# Designing an antibody Fv against an XRE family transcriptional regulator

The target is an XRE family transcriptional regulator from Poribacteria bacterium.

Target sequence: MEESKTKIEYEESSGNVFKDLGLPNPEERLAKAQLALMIYDIIDERGLTQVEAARILGISQPKVSALRNGRLASFSIERLFSFLF

Starting Fv, with the heavy chain (HC) and light chain (LC) each numbered sequentially: VH: DVQLQESGPSLVKPSQTLSLTCSVTGDSDTWGYWSWIRKFPGNRLEYMGYVFGDGYTFYNPSLKSRISITRDTSKNQYYLDLNSVTTEDTATYYCANGPLAYWGQGTLVTVSA VL: DIVLTQSPATLSVTPGNSVSLSCRASQSVGTYLHWYQQKSHESPRLLIKYVSTLLSGIPSRFSGSGSGTDFTLSINSVETEDFGMYFCQQNYSPFRTFGGGTKLEIK

A model of the two together, with the target as the first chain:
Amino acid sequence: MEESKTKIEYEESSGNVFKDLGLPNPEERLAKAQLALMIYDIIDERGLTQVEAARILGISQPKVSALRNGRLASFSIERLFSFLF
Amino acid sequence: DVQLQESGPSLVKPSQTLSLTCSVTGDSDTWGYWSWIRKFPGNRLEYMGYVFGDGYTFYNPSLKSRISITRDTSKNQYYLDLNSVTTEDTATYYCANGPLAYWGQGTLVTVSA
Amino acid sequence: DIVLTQSPATLSVTPGNSVSLSCRASQSVGTYLHWYQQKSHESPRLLIKYVSTLLSGIPSRFSGSGSGTDFTLSINSVETEDFGMYFCQQNYSPFRTFGGGTKLEIK
Repeated sequence: MEESKTKIEYEESSGNVFKDLGLPNPEERLAKAQLALMIYDIIDERGLTQVEAARILGISQPKVSALRNGRLASFSIERLFSFLF
Repeated sequence: DVQLQESGPSLVKPSQTLSLTCSVTGDSDTWGYWSWIRKFPGNRLEYMGYVFGDGYTFYNPSLKSRISITRDTSKNQYYLDLNSVTTEDTATYYCANGPLAYWGQGTLVTVSA
Repeated sequence: DIVLTQSPATLSVTPGNSVSLSCRASQSVGTYLHWYQQKSHESPRLLIKYVSTLLSGIPSRFSGSGSGTDFTLSINSVETEDFGMYFCQQNYSPFRTFGGGTKLEIK
């Protein structure tokens, strides 16, 4: 999954709507979103269903749905990063 | 099956803000990030950016000073604002899901005095 | 920017013959390379994702190959419904880019 790490580096210049809106922990929220989209790309490339993704990631289907919709408060950066490896 | 529909003005004057709405309906087995793309006369496609969740965005660096992509989760709508337009912004504008698998029908926006 | 260069710009073919369309990237994009068809007055249609995976409903005469920087879309026994524009697109970078397109037209 070496190519996924490169995407994080390229997004440094992106706008940060969390910071612009005054939401808490803007750098953490941006990092989580980038990690979630990298996880999506791997899931999509492998053609995984939500059930298969939940099993491989070791999380419930409602958590997969939260991940898909950018509801990332219940995920730590460390947890999201671990899904890439 | 997701369906997307662009709406907004077809004519915008130079120096104004181009504002478009994307309305999303149907089965949402896609991830919740949404893209805007435009096609210039001459068949050149340009990716404009995406919004994910409530606040993460990516913007094409050439547009970064002028572009804003936002969403209203209660209406299942996503918005494009492009400030300070010129005639070079004349294009067909598409909204699409993040992976660009489902596209709207496109809306031609002409920038003319 | 990752530049995708498509060749040829125009490809004239008699129905029943086979063709190959080239897409070359300015740097490696791994397998994050996708192919679209766009007919006149229509939106782009995703044909192939991740180099070689055909989407549901796409005829098996379409196939994709390649890796890294060199990619090919092949159409075996072209049919009249296949004429139109073909674009490659990469999502290796957050800044997605498209190739300039190949026009497939009747000879």

Every structure and binding outcome described here comes from computation, and none has been measured.

## The light chain near Asp44

Round 1 replaces the framework residue LC Lys49 with Thr. In this variant, the bond with the target is predicted to be much weaker than in the starting design. The lysine forms a salt bridge with target Asp44, which a short, neutral threonine cannot reproduce. No reliable pose emerges for the variant, so the missing charge pair is only a likely explanation. The starting design remains the current lead.

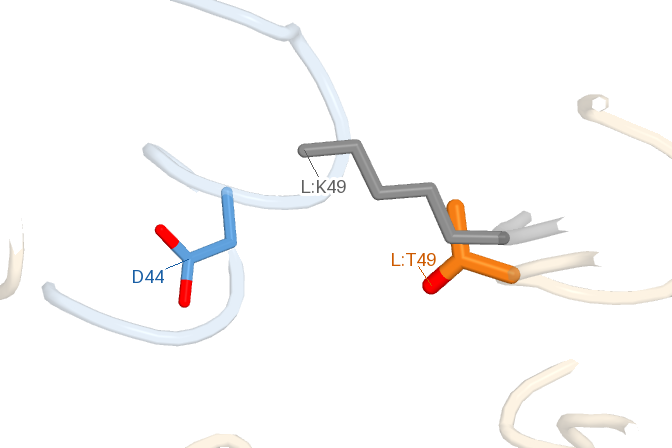
LC Lys49 to Thr beside target Asp44, with the old side chain in gray, the new one in orange and target residues in blue. Only one of the repeated predictions is pictured each time, with dashes for its possible hydrogen bonds; the text goes by what most predictions agree on, which may be fewer bonds.

Following LC Tyr50 to Arg in round 2, the binder is predicted to bind more weakly. This CDR-L2 tyrosine hydrogen bonds to target Asp44 and rests against Asp44 and Glu45. Arginine might seem a natural partner for these acids, but the model cannot place the variant with confidence. The ring's shape may matter more than an added charge, and tyrosine stays.

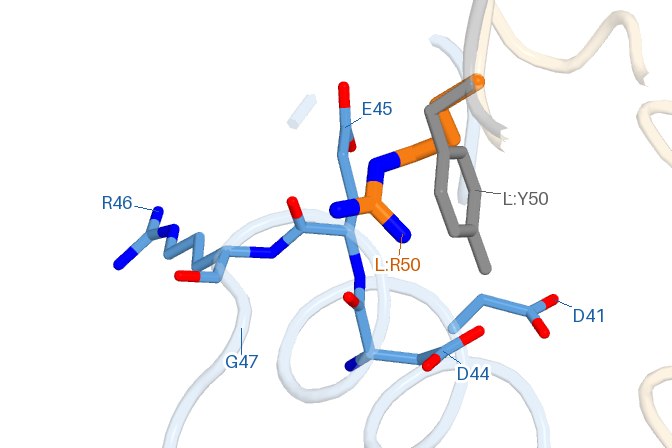
LC Tyr50 to Arg, overlaid on the earlier pose, with target Asp41, Asp44, Glu45, Arg46 and Gly47.

## The first and second heavy-chain loops

For round 3, consider HC Tyr33 to Asn, which greatly worsens predicted binding. The CDR-H1 tyrosine lies against target Leu37 and Tyr40. The variant's pose is uncertain, but a small polar amide is plausibly a poor partner for this largely nonpolar surface. The replacement is dropped.

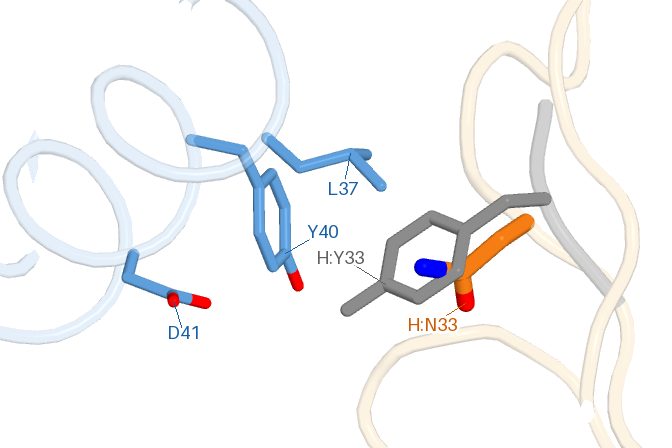
HC Tyr33 to Asn, overlaid on the earlier pose, with target Leu37, Tyr40 and Asp41.

In the HC Phe58 to Lys variant of round 4, the modelled bond is far weaker than in the current lead. This CDR-H2 phenylalanine has no steady contact with the target, and the variant yields no dependable pose, so contacts do not explain the loss. The ring may support neighboring binder residues, and it is retained.

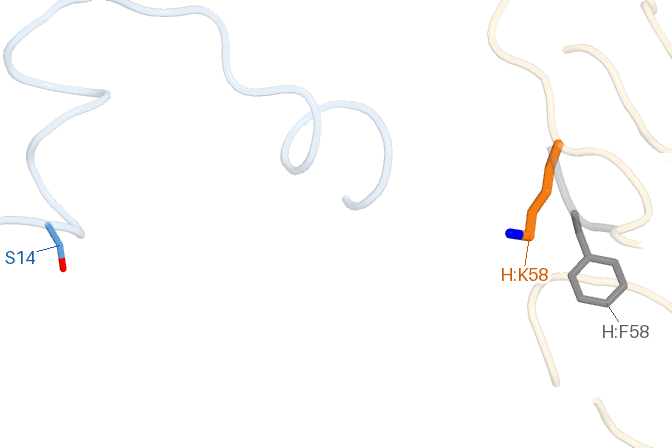
HC Phe58 to Lys, shown with target Ser14.

Following HC Phe52 to Tyr in round 5, the binder is expected to bind more strongly. The CDR-H2 phenylalanine packs against target Ala33, Ala36, Leu37 and Gly70. Tyrosine preserves all of this, and its hydroxyl adds a hydrogen bond to the backbone of target Leu67. The gain probably comes from satisfying a polar group without giving up nonpolar packing. This variant becomes the current lead.

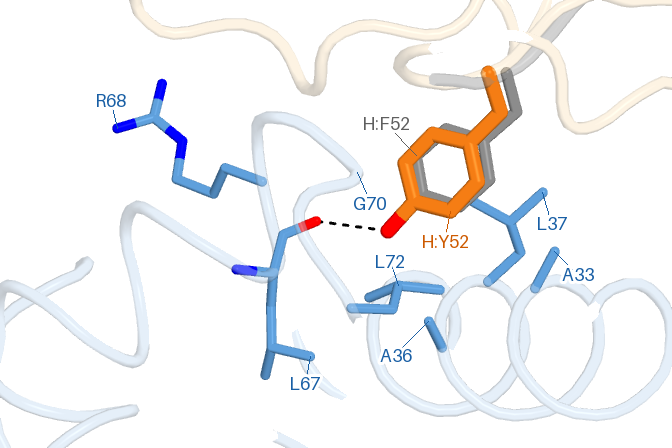
HC Phe52 to Tyr among target Ala33, Ala36, Leu37, Leu67, Arg68, Gly70 and Leu72.

Round 6 brings HC Gly55 to Asp, which improves predicted binding. The glycine, also in CDR-H2, only grazes target Arg29, whereas aspartate makes both a salt bridge and a backbone hydrogen bond with it. The pose shifts, and LC Tyr50 now packs against target Asp41 and hydrogen bonds to it. Both the charge pair and the new seating may contribute. The current lead now carries HC Tyr52 and Asp55.

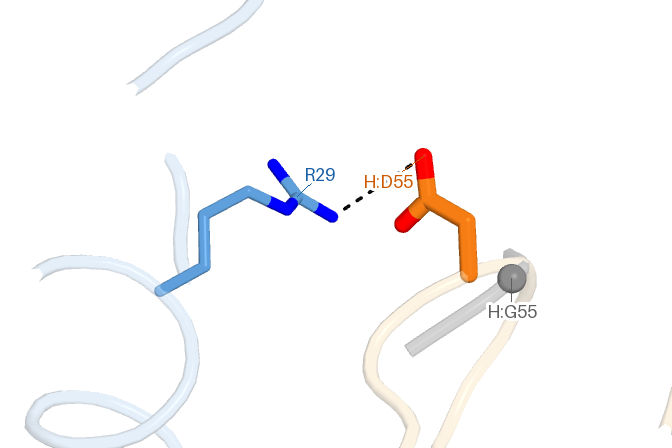
HC Gly55 to Asp beside target Arg29.

In the HC Gly32 to Asp variant of round 7, the computed bond is much weaker than in the current lead. The backbone of this CDR-H1 glycine hydrogen bonds to the backbone of target Arg68. Aspartate keeps that bond and adds contact with Asn69, but the binder moves. HC Asp29 loses its backbone hydrogen bond to target Arg68, HC Tyr52 leaves target Leu72, and LC Tyr50 loses its hydrogen bond to target Asp41. The close approach seems to leave little room for a side chain, so glycine stays.

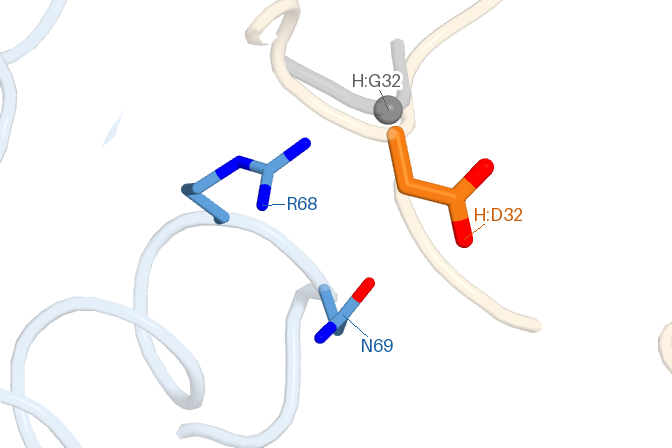
HC Gly32 to Asp with target Arg68 and Asn69.

## Loops around the Arg29 to Glu45 helix

Following HC Ala101 to Leu in round 8, the binder is predicted to bind much more weakly. Neither residue makes steady contact with the target from this CDR-H3 position, yet LC Tyr50 loses its packing and hydrogen bond with target Asp41. The effect appears indirect, perhaps because the larger side chain disturbs the fit between the antibody chains. Alanine is kept.

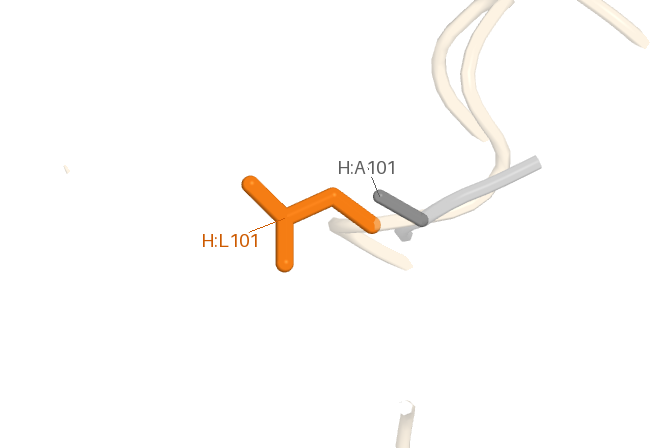
HC Ala101 to Leu, with no target residue close enough to be drawn.

For round 9, consider HC Tyr52 to Thr, which sharply worsens modelled binding. Threonine touches target Gly70 and hydrogen bonds to its backbone, but gives up the ring's contacts with Ala33, Ala36, Leu37 and Leu72, along with the bond to Leu67. In the shifted pose, HC Trp31 and Tyr33 gain contacts, while the salt bridge from HC Asp55 to target Arg29 and some packing elsewhere disappear. Together with round 5, this suggests that a hydroxyl helps here when an aromatic ring carries it. The current lead stands.

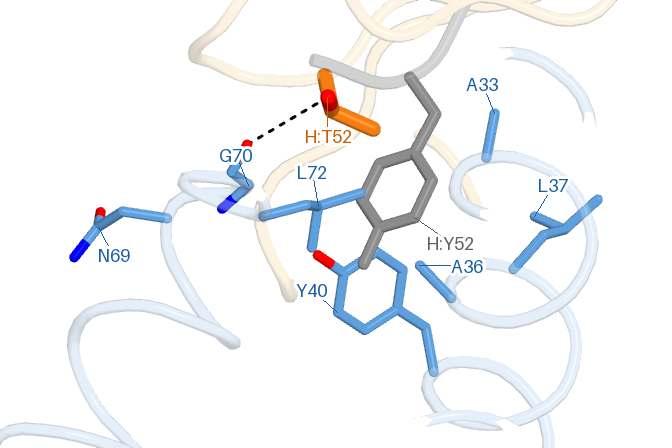
HC Tyr52 to Thr with target Ala33, Ala36, Leu37, Tyr40, Asn69, Gly70 and Leu72.

In the LC Thr31 to Ser variant of round 10, the predicted bond is about as strong as in the current lead. Both residues hydrogen bond from CDR-L1 to target Glu45, so the hydroxyl seems to be the useful part and the methyl group dispensable. HC Tyr52 loses contact with target Leu72 at no evident cost. With no clear gain, threonine remains.

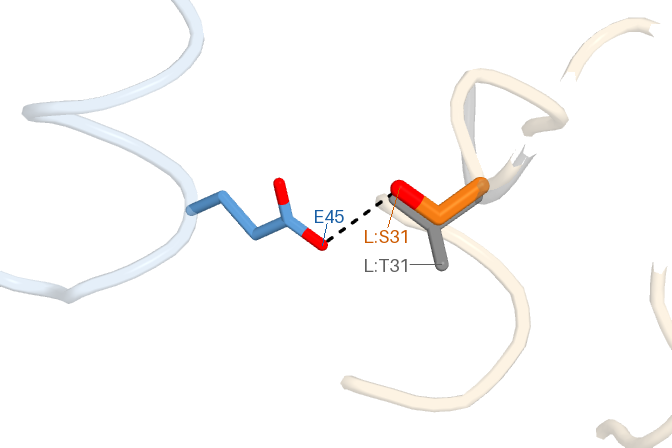
LC Thr31 to Ser beside target Glu45.

Following HC Tyr33 to Val in round 11, the binder is expected to bind about as strongly as before. In the current lead the tyrosine packs against target Leu37, which valine hardly reaches. The pose adjusts so that HC Phe58 meets target Ala33, while HC Tyr52 leaves target Leu72 and HC Pro99 leaves target Tyr40. These changes may roughly cancel. A ring is apparently not essential here, but valine offers no advantage and is not adopted.

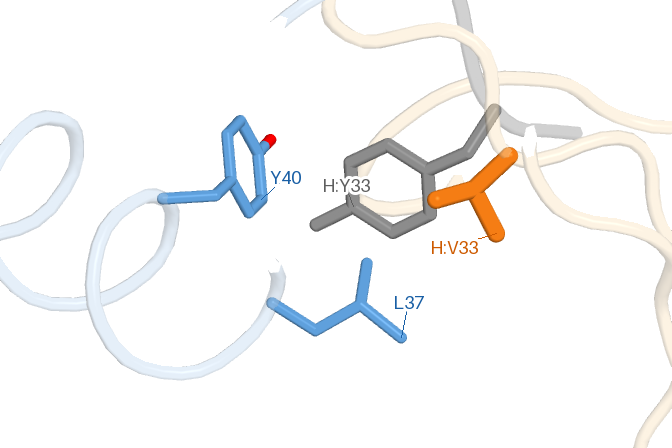
HC Tyr33 to Val with target Leu37 and Tyr40.

Round 12 tests HC Pro99 to Leu, which greatly worsens computed binding. The CDR-H3 proline sits against target Tyr40, whereas leucine finds no lasting contact. As the binder shifts, HC Trp31 reaches target Ile43, but hydrogen bonds from HC Asp29, LC Thr31 and LC Tyr50 to target Arg68, Glu45 and Asp41, respectively, are lost. Proline probably holds the loop in shape as well as offering a compact packing surface, and it stays.

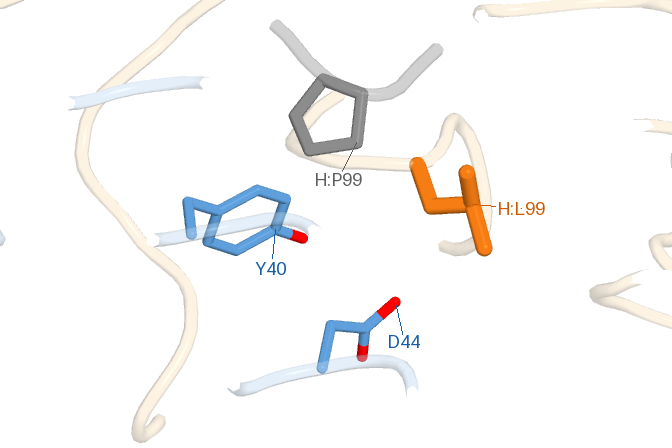
HC Pro99 to Leu with target Tyr40 and Asp44.

## The heavy chain facing Arg29, Ala33 and Leu37

In the HC Tyr56 to Arg variant of round 13, the bond is predicted to be far weaker than in the current lead. This CDR-H2 tyrosine packs against target Arg29, Ala33 and Leu72. Arginine removes the ring and would bring positive charge near target Arg29 and Lys32. Either could hurt, though the variant's pose is too uncertain to tell. The replacement is discarded.

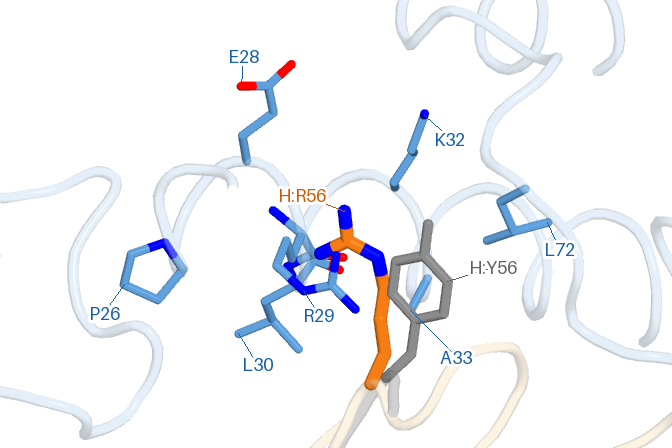
HC Tyr56 to Arg, overlaid on the earlier pose, with target residues including Arg29, Lys32, Ala33 and Leu72.

Following HC Tyr33 to Phe in round 14, the binder is predicted to bind more weakly. Phenylalanine keeps the contact with target Leu37 and adds Ala36, while LC Tyr50 stops packing against target Asp41. The contacts do not readily explain the result. Valine also lacks a hydroxyl and is tolerated, so the missing hydroxyl cannot be the whole answer. Tyrosine is retained.

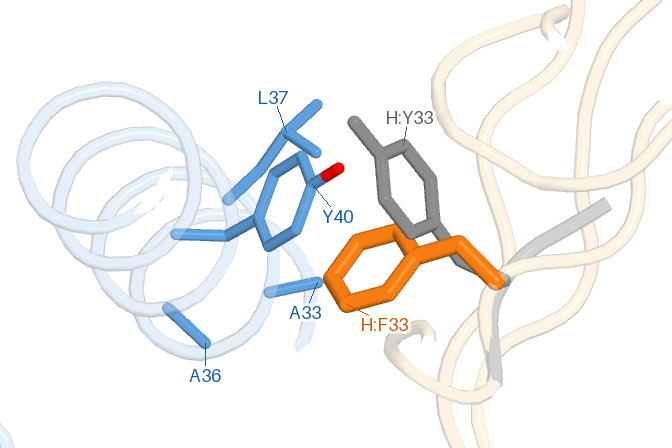
HC Tyr33 to Phe with target Ala33, Ala36, Leu37 and Tyr40.

For round 15, consider HC Asp55 to Thr, which worsens expected binding. Threonine preserves the backbone hydrogen bond to target Arg29 but cannot form the salt bridge, and LC Tyr50 again loses its packing against target Asp41. Since both glycine and threonine fare worse than aspartate, the negative charge is probably what this position contributes. Aspartate stays.

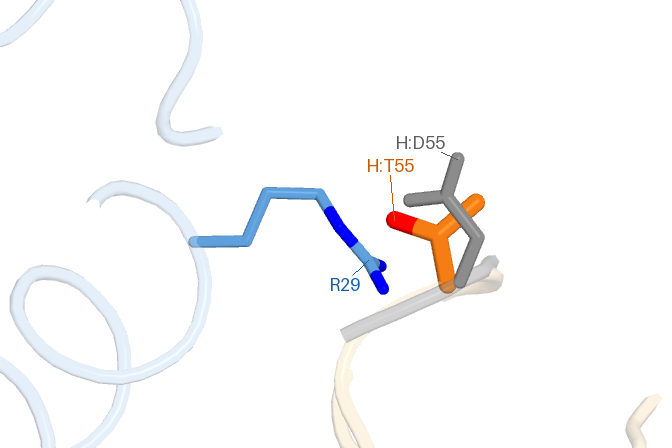
HC Asp55 to Thr beside target Arg29.

In the HC Tyr50 to Ser variant of round 16, the modelled bond is much weaker than in the current lead. This CDR-H2 tyrosine lies against target Leu37, while serine has no steady target contact. The pose changes and HC Phe58 meets target Ala33 and Leu37, but HC Tyr52 leaves target Leu72 and LC Tyr50 loses its hydrogen bond to target Asp41. The ring's bulk seems to help seat the binder, so it is kept.

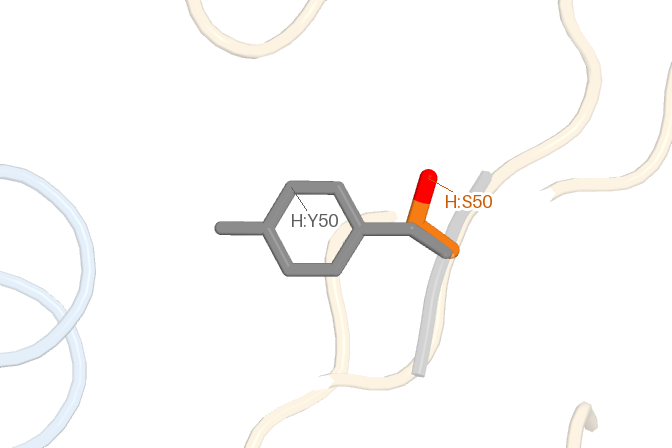
HC Tyr50 to Ser, with the earlier binder overlaid on the new pose and no target residue close enough to be drawn.

Following HC Tyr56 to Phe in round 17, the binder is predicted to bind far more weakly. Phenylalanine holds on to target Ala33 but loses Arg29 and Leu72. In the altered pose HC Tyr33 gains target Tyr40, while HC Tyr52 parts from target Leu72 and LC Tyr50 from target Asp41. The tyrosine has no identified hydrogen bond to the target, so the role of its hydroxyl is unclear. With arginine also disfavored, the position seems to need both ring and hydroxyl, and tyrosine remains.

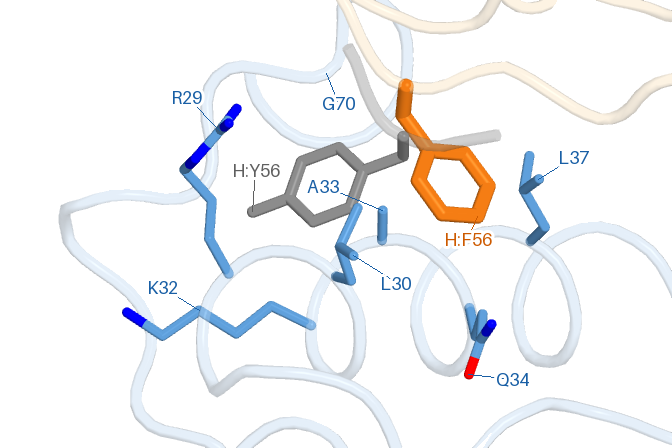
HC Tyr56 to Phe with target residues including Arg29, Leu30, Lys32, Ala33 and Leu37.

Round 18 introduces HC Tyr50 to Asp, which greatly worsens predicted binding. The variant cannot be placed reliably. Like serine, aspartate removes the ring that covers target Leu37, and it would also set a charge beside that nonpolar side chain, which is likely to be costly. The current lead is unchanged.

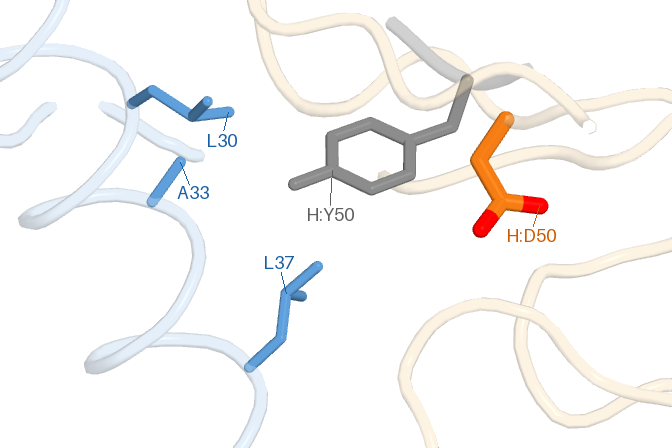
HC Tyr50 to Asp with target Leu30, Ala33 and Leu37.

## The interface as a whole

The best design is the round 6 variant, combining HC Phe52 to Tyr with HC Gly55 to Asp. It is predicted to bind far more strongly than the starting Fv, with moderate confidence in the modelled interface.

Final sequence: VH: DVQLQESGPSLVKPSQTLSLTCSVTGDSDTWGYWSWIRKFPGNRLEYMGYVYGDDYTFYNPSLKSRISITRDTSKNQYYLDLNSVTTEDTATYYCANGPLAYWGQGTLVTVSA VL: DIVLTQSPATLSVTPGNSVSLSCRASQSVGTYLHWYQQKSHESPRLLIKYVSTLLSGIPSRFSGSGSGTDFTLSINSVETEDFGMYFCQQNYSPFRTFGGGTKLEIK

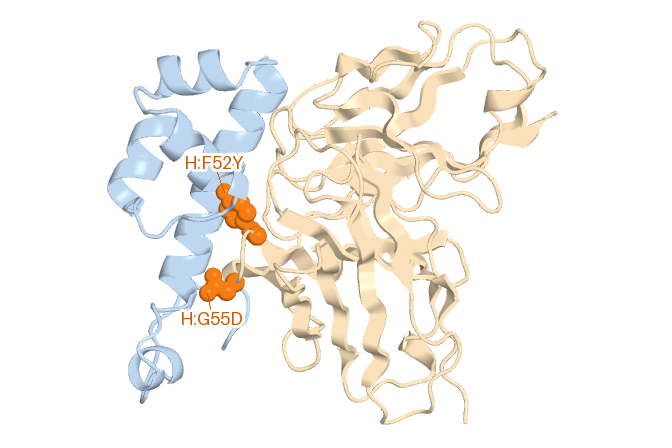
The final complex, with the target in pale blue, the binder in pale orange and the side chains that differ from the start as orange spheres.

The predictions favor aromatic cover for the target's nonpolar patch at Ala33, Ala36, Leu37 and Leu72. Tyrosine is preferred at HC 50, 52 and 56, with the hydroxyl of HC Tyr52 reaching the backbone of target Leu67. Small polar residues at HC 50 or 52 are disfavored, as are arginine and even phenylalanine at HC 56. HC 33 accepts tyrosine or valine, but does worse with phenylalanine and much worse with asparagine.

On either side of this patch, the models favor matched polar groups. Target Arg29 calls for an acid at HC 55. Target Asp41, Asp44 and Glu45 are served by a positive charge at LC 49, tyrosine rather than arginine at LC 50, and a small hydroxyl side chain at LC 31.

The predictions also favor preserving the residues that appear to seat the binder: HC Gly32 against the backbone of target Arg68, and HC Pro99 against target Tyr40. HC Trp31 packs against both of these target residues, although no replacement tests it. Added bulk at HC 101 and lysine in place of HC Phe58 are best avoided, since even positions with little direct contact can carry a large predicted cost.